Reading a minibinder's interface with a DUF1667 protein

The target is a DUF1667 domain-containing protein from Eubacteriales, and this sequence may be just one domain of it. Its binding site combines strands, nearby loops and one side of a helix.

Target sequence: MSGLNTSLTCILCPMSCVLELTVEDGRVIQLSGNNCKLGPTYAEKEMINPTRTLTTTVEIEGARIARLPVKTQGEIPKSMILECIRDIGRIKVKAPIRRGEVVLENVAGTGINVIATRDLS

Starting minibinder, 88 residues: DLKFKFEGNEEEAKEFVSEILEIIENEEDEEERDEAFATFLAIFGIPNAVATYSPKDRTIYLIFEDGTVKVFNSPQELLKFFEKLLED

Modelled complex:
Amino acid sequence: MSGLNTSLTCILCPMSCVLELTVEDGRVIQLSGNNCKLGPTYAEKEMINPTRTLTTTVEIEGARIARLPVKTQGEIPKSMILECIRDIGRIKVKAPIRRGEVVLENVAGTGINVIATRDLS
Amino acid sequence: DLKFKFEGNEEEAKEFVSEILEIIENEEDEEERDEAFATFLAIFGIPNAVATYSPKDRTIYLIFEDGTVKVFNSPQELLKFFEKLLED
Repeated sequence: MSGLNTSLTCILCPMSCVLELTVEDGRVIQLSGNNCKLGPTYAEKEMINPTRTLTTTVEIEGARIARLPVKTQGEIPKSMILECIRDIGRIKVKAPIRRGEVVLENVAGTGINVIATRDLS
Repeated sequence: DLKFKFEGNEEEAKEFVSEILEIIENEEDEEERDEAFATFLAIFGIPNAVATYSPKDRTIYLIFEDGTVKVFNSPQELLKFFEKLLED
């Protein structure tokens, strides 16, 4: 599997270092930009914790606001987050939408659905 | 487009956002926090990004399509970030 290249802002000290890192197979294999020893540990912890529930929005027509709040119905592997962003970004729905309604099935092939978190009409 | 249009009642909009931030920060029910967080994102119209929240560390991660991650220590820091984006 190819590695994930990303940047993190370290929050462990006032410096707010921007960390540049490469993750492969759930490991940080390259890291730069840290100014203290805690940066590498912070980056590894955040990049090796492999799954998270994602919250975001999709475009909605006919509602009071232009973006429908949604979340993944389960935790997404961190390696799939960018693909999820792309898949969700293509979604357009029409009001009315009910809380819990599936707006995208099997996001990025993860087996996880994306559901509306709020009624929106 | 990150702009959010709220009906012209600024005071009601601020109070609503404040209530949502309080839920994000203090609600123990994960599902309720997720819903509040997604609502917050919808108000500010954040396309092409996802957010996740680590309640253990009280840390918010905003992850963009290009792989950039912004990290915030509190919902208040996230709000200030979005307010700057909406100024223009």

All structures and binding effects here are computed estimates, untested by experiment. Each mutant is compared with the baseline, the best design so far. Substituted residues always belong to the binder, and the residues they touch belong to the target.

Is Glu32Tyr with Ala38His an improvement or a regression? Both sit in the binder's second helix, where Glu32 has no steady contact and Ala38 rests against the target's Thr55, Pro69 and Thr117. The prediction is a regression, so the start remains the baseline. The mutant finds no reliable placement. Histidine may be too bulky for alanine's niche, though the tyrosine could also be responsible.

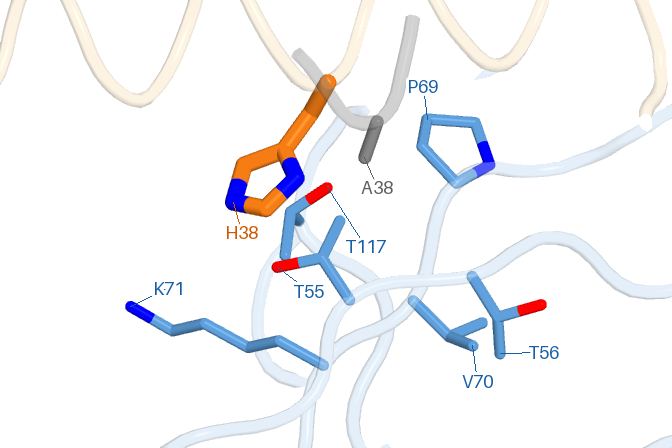
Ala38His near the target's Thr55, Pro69 and Thr117, with the old side chain gray, the new one orange and target residues blue. Here and below, any dashes link polar atoms that lie close in one sampled model; the discussion ignores those that don't recur across predictions.

Would you expect Glu7Gln, Phe16Gln and Ala49Tyr to help the binder engage? Glu7 grazes the target's Arg64, Phe16 grazes Arg118, and Ala49, in the first strand, makes a backbone hydrogen bond to Thr56. No, they should hinder it. How this mutant binds is uncertain. A large ring might crowd the strand contact, but the three changes cannot be separated.

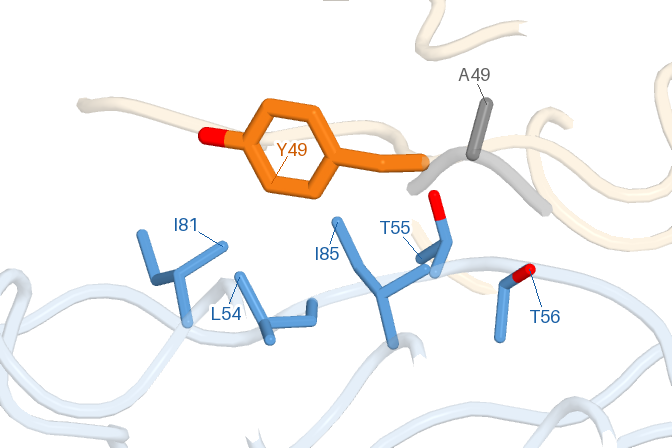
Ala49Tyr, overlaid on the earlier pose, near the target's Thr56, Ile81 and Ile85.

Does Ala49Ser alone, at that same backbone link to Thr56, push affinity up or down? Down, by prediction, again without a trustworthy pose. Serine can make the same backbone bond, so that contact does not explain the loss. Taken with the tyrosine mutant, it suggests that this spot near the target's Ile85 prefers a side chain both small and nonpolar.

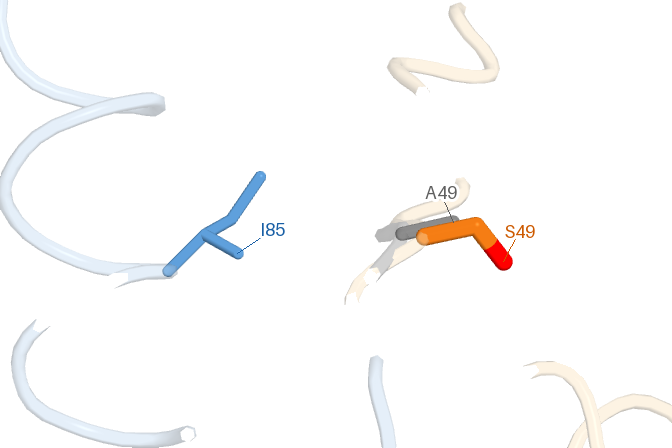
Ala49Ser beside the target's Ile85.

Should we worry that Lys5Asn, at a loop residue with no lasting target contact, might wreck binding? No, it is predicted to enhance binding, and this mutant becomes the baseline. Asn5 settles against the target's Ile65, although the binder's Glu30 now lies near the like-charged target Glu75. A shorter, neutral side chain plausibly suits a loop that carries the target's Arg64 better than a positive lysine does.

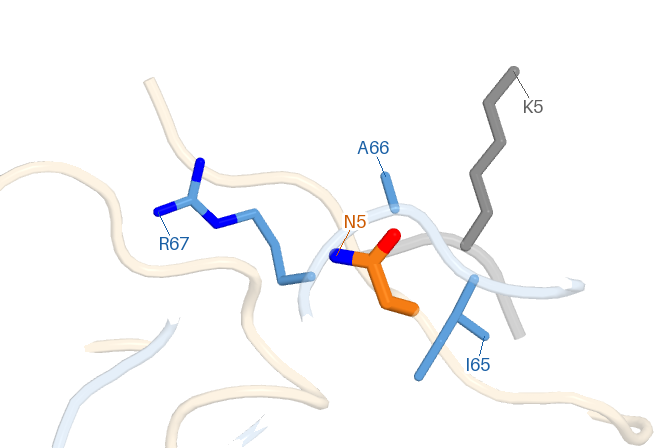
Lys5Asn near the target's Ile65, Ala66 and Arg67.

How do Glu31Gln, Phe37Ala and Phe64Leu affect affinity? In the second helix, Glu31 forms a salt bridge with the target's Arg99 and Phe37 leans on Thr55, while Phe64 in the second strand brushes Leu82 and Ile85. Predicted affinity falls sharply, and no dependable complex emerges. Losing a charge pair may hurt, as may removing two rings that could support the binder's own fold.

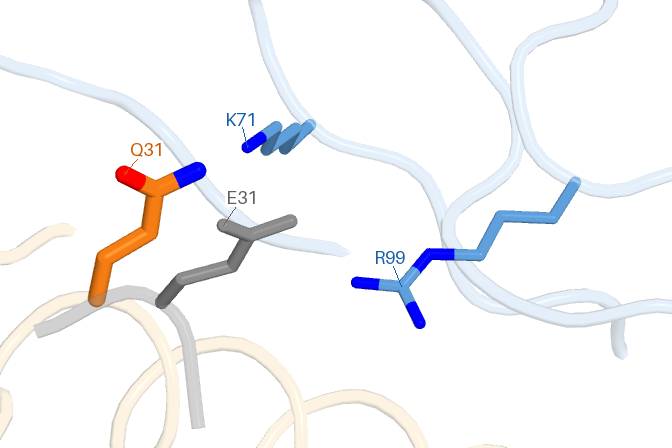
Glu31Gln near the target's Lys71 and Arg99.

Is Ser54Glu, at a first-strand position with no steady partner, a step forward or back? Neither; its predicted binding is on par, and the baseline stands. The glutamate finds no lasting partner either, so its charge probably has little to act on. The binder's Asn5 slips off the target's Ile65 without evident cost.

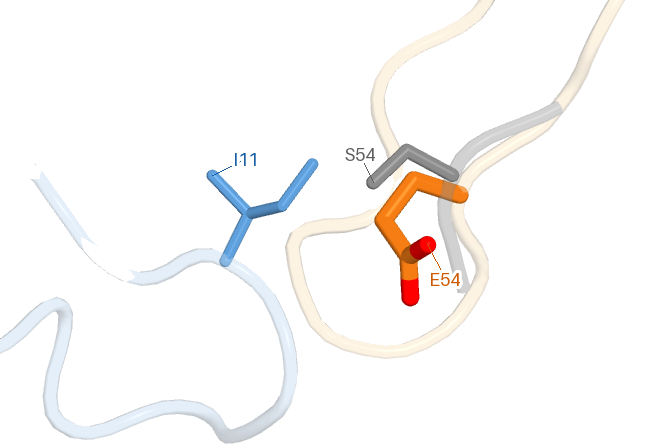
Ser54Glu with the target's Ile11.

Would Phe16Thr and Asn48Ala help? Phe16, in the first helix, just reaches the target's Arg118, and the loop residue Asn48 skims Arg67, Ile85 and Gly89. No, modeled engagement seems unaffected, and neither is kept. Thr16 has no steady contact, and Ala48 takes over Ala49's backbone bond to Thr56. The binder's Val50 gains a backbone pairing with Thr55 and its Glu35 a salt bridge with Lys71, while Phe37 leaves Thr55. These gains and losses may roughly cancel.

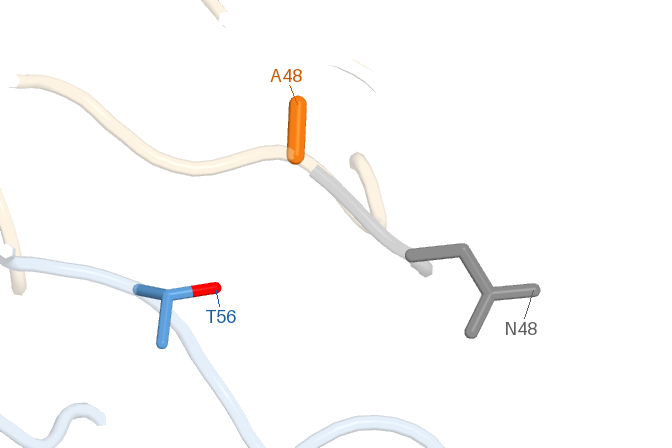
Asn48Ala beside the target's Thr56.

Which way do Ala51Leu and Glu65Asp push affinity? Ala51 pairs its backbone with the target's Thr55, and the loop residue Glu65 lies against Ile85 and Arg86. Strongly up, in the prediction, making this the new baseline. Leu51 retains the strand bonds, while Asp65 stays on Ile85 and makes a backbone hydrogen bond with Arg86. The binder's Glu30 also leaves the target's Glu75. Leucine may steady the strand and the shorter acid may fit the helix better, but neither can be credited alone.

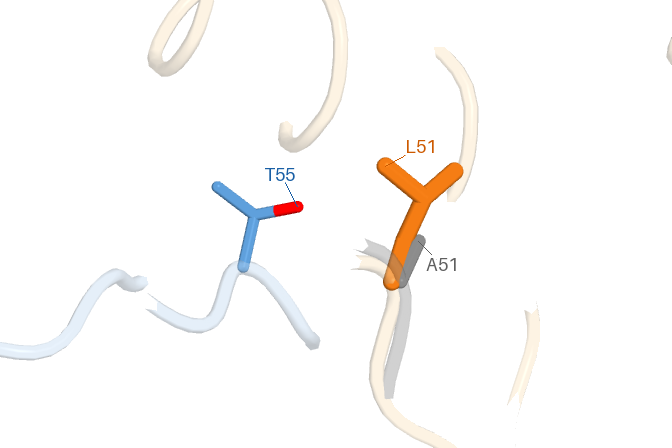
Ala51Leu beside the target's Thr55.

Is there reason to fear Phe37Leu, Pro47Ala and Thr52Val? Phe37 rests on the target's Thr55, Pro47 in a loop barely reaches Arg67, and Thr52 lies against Arg52 while hydrogen-bonding to the backbone of Thr53. No, binding is expected to improve, and all three join the baseline. Leu37 keeps Thr55, Ala47 brushes Thr57 and Arg67, and Val52 keeps Arg52 without the hydrogen bond. These contacts hardly explain the gain, though leucine favors helices and valine strands, which may firm up the binder.

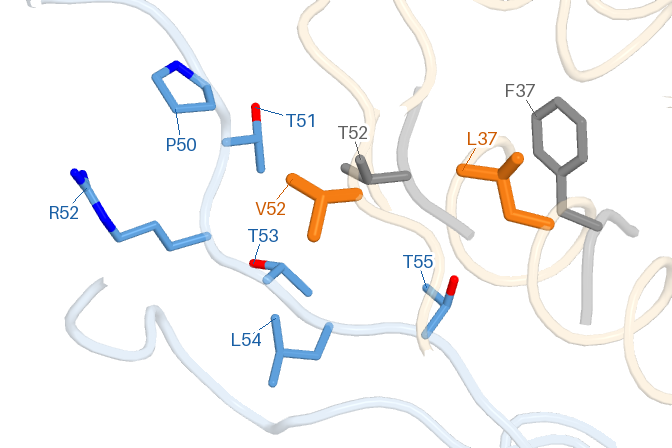
Thr52Val and Phe37Leu along the target's Pro50 to Thr55, including Arg52 and Thr53.

What do Lys14Arg and Ser54Glu do to affinity, given that neither old residue holds on to the target? Nothing discernible is predicted, so both are left behind. Arg14, in the first helix, preserves the charge and still has no steady contact, and Glu54 only grazes the target's Asn49. Both seem too peripheral to matter.

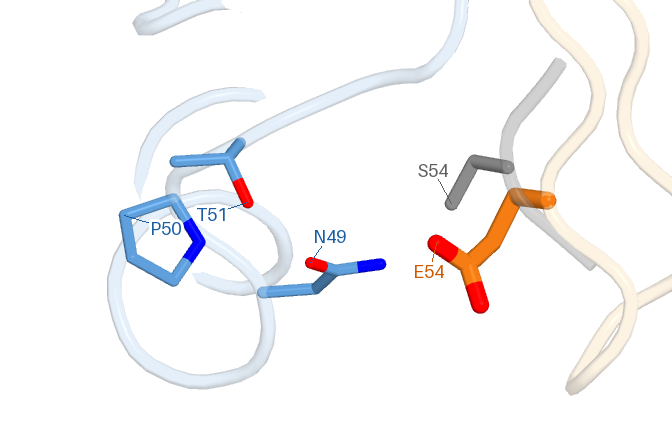
Ser54Glu near the target's Asn49, Pro50 and Thr51.

Is Asp57Phe, replacing a loop residue with no regular target contact, an improvement or a regression? Neither; computed binding is about level, and the baseline is unchanged. The ring does reach the target's Ile48, but a nonpolar contact at the rim may bury too little surface to count.

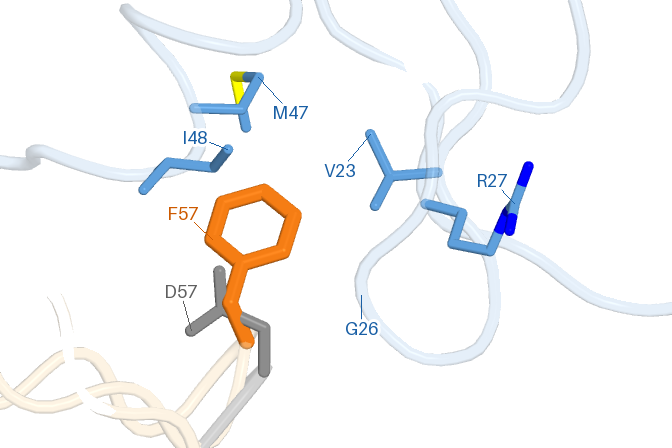
Asp57Phe near the target's Met47 and Ile48.

Would you expect help from Ala42Met, Val50Ala and Ser54Glu? Ala42, in the second helix, sits on the target's Arg67 and Pro69; Val50 nestles among Leu54, Thr56 and Ile85; Ser54 has no fixed partner. No, predicted engagement stays much the same, and none is adopted. Met42 spans Ile65, Pro69 and Arg118, Ala50 gives up Thr56, Glu54 brushes Arg52, and the binder's Asp65 loses Ile85. Added packing in one place may offset losses in another.

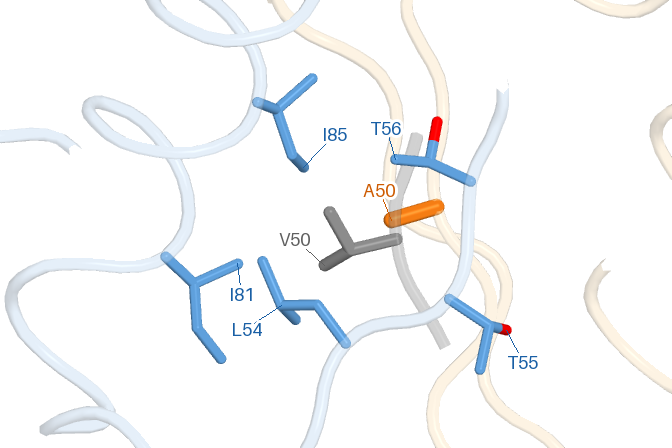
Val50Ala among the target's Leu54, Thr56 and Ile85.

Do Ala42Met and Val50Ala, altering those same two packing sites without Ser54Glu, move affinity up or down? Neither direction, the prediction suggests, and the baseline holds. Met42 and Ala50 make the same contacts as before, and Asp65 again leaves Ile85. The pose shifts, bringing the binder's Asp34 against the target's Thr53. Evidently the glutamate was not hiding a benefit from this pair.

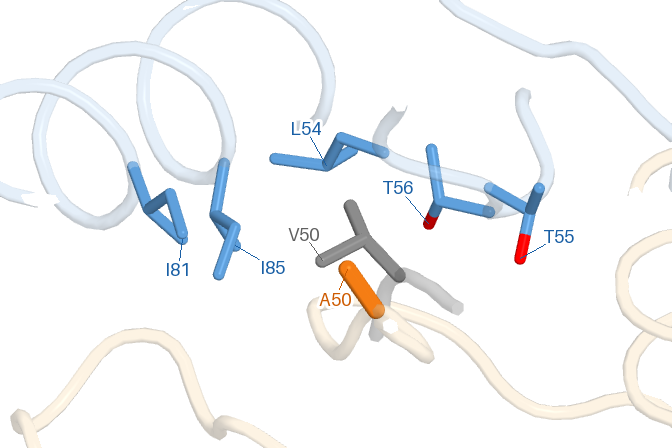
Val50Ala near the target's Leu54, Thr55, Thr56, Ile81 and Ile85.

Might Phe6Tyr and Glu7Lys ruin binding? In this binder loop, Phe6 grazes the target's Ile65, and Glu7 now lies against Arg64 in a salt bridge. No, they seem to leave predicted binding alone, and they are not carried forward. Neither new residue keeps a steady contact. That even a charge reversal is tolerated suggests the bridge is exposed and contributes little.

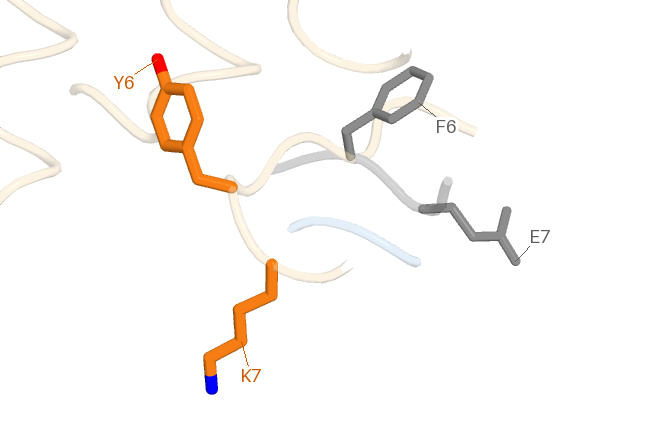
Glu7Lys and Phe6Tyr, with no target residue close enough to be drawn.

What is the effect of Leu41Tyr and Ile46Glu? Leu41, in the second helix, presses on the target's Thr56, and Ile46, in the following loop, makes a backbone hydrogen bond to Thr57. Predicted affinity drops steeply, and the mutant has no convincing placement. Tyrosine may overfill the space against the strand, or glutamate may put a charge where a nonpolar side chain was sheltered.

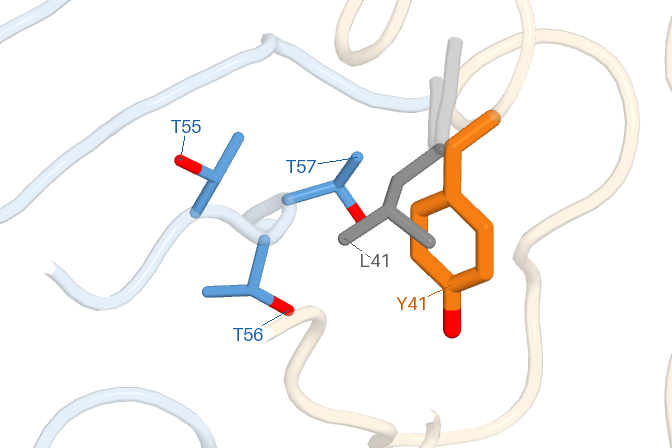
Leu41Tyr beside the target's Thr55, Thr56 and Thr57.

Are Leu51Phe and Asp65Glu better or worse than the baseline? Leu51 hydrogen-bonds through its backbone to the target's Thr55, and Asp65 touches Ile85 and has a backbone bond with Arg86. Worse, by prediction. Glu65 keeps those contacts and adds packing on Arg86. Phe51 stays paired with Thr55 but loses some of its hydrogen bonding there, and the binder's Leu37 comes off Thr55. The ring may crowd this junction, though the return to glutamate could also contribute.

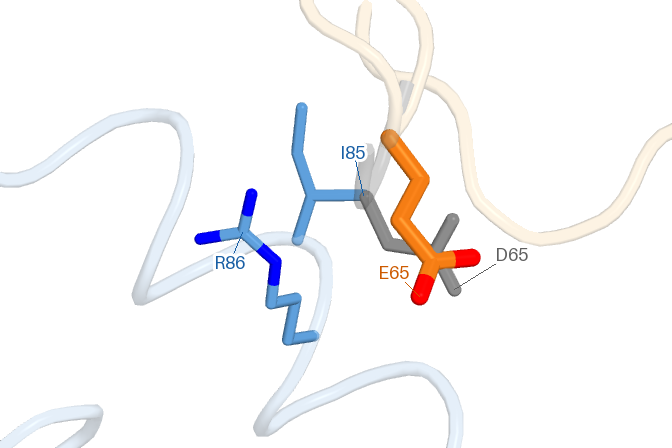
Asp65Glu beside the target's Ile85 and Arg86.

Would Val50Ala, Ser54Glu and Lys80Asp help the binder engage? Val50 contacts the target's Leu54, Thr56 and Ile85, while Ser54 and the third helix's Lys80 have no steady partners. No, modeled engagement is about the same, so the baseline stays. Glu54 now forms a salt bridge with Arg52, but Ala50 retains only Ile85, the binder's Asp65 loses Ile85, and Asp80 makes no lasting contact. The bridge may offset the thinner packing, or both may be minor.

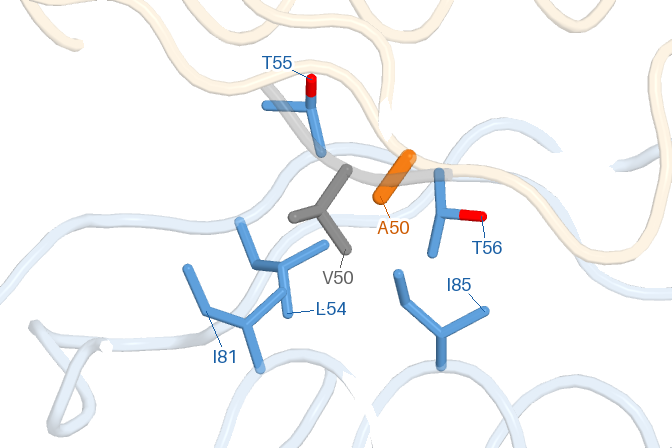
Val50Ala with the target's Leu54, Thr56, Ile81 and Ile85.

The best design overall carries Lys5Asn, Phe37Leu, Pro47Ala, Ala51Leu, Thr52Val and Glu65Asp. It is predicted to bind far better than the start, with a confidently modeled interface.

Its sequence: DLKFNFEGNEEEAKEFVSEILEIIENEEDEEERDEALATFLAIFGIANAVLVYSPKDRTIYLIFDDGTVKVFNSPQELLKFFEKLLED

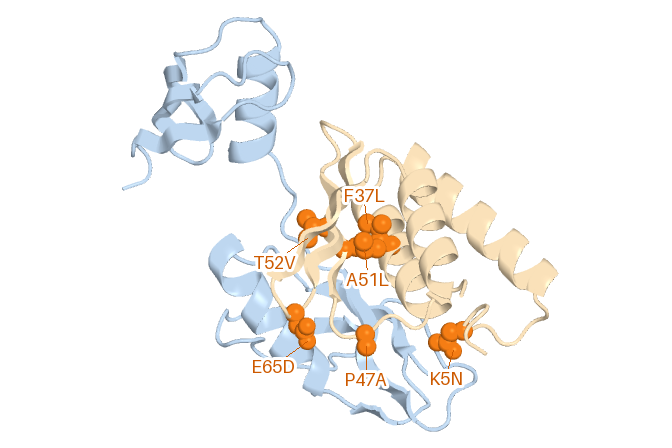
The whole final complex, with the target pale blue, the binder pale orange and the side chains that differ from the start as orange spheres.

The predictions favor a binder that grips the target's Thr55 to Thr57 through backbone hydrogen bonds from binder positions 46, 49 and 51. Alanine suits 49, and the best design has isoleucine at 46, leucine at 51 and valine at 52. Its second helix covers the same strand and the target's Pro69 with leucines at 37 and 41 and alanines at 38 and 42. The binder's Val50, Ile63 and Asp65 meet the target's helix around Ile85, although alanine at 50 and methionine at 42 are tolerated in the combinations tried.

At the edges, the predictions favor asparagine over lysine at binder position 5, beside the target's Ile65 and Ala66. The binder's Glu31 and Glu35 complement the target's Lys71 and Arg99, whereas changes at 54 and 57 bring no clear gain. Avoid serine at 49, and be wary of rings at 38, 41, 49 and 51, a charge at 46, or losing the acid at 31 while trimming 37 and 64, remembering that these latter warnings all come from combined substitutions.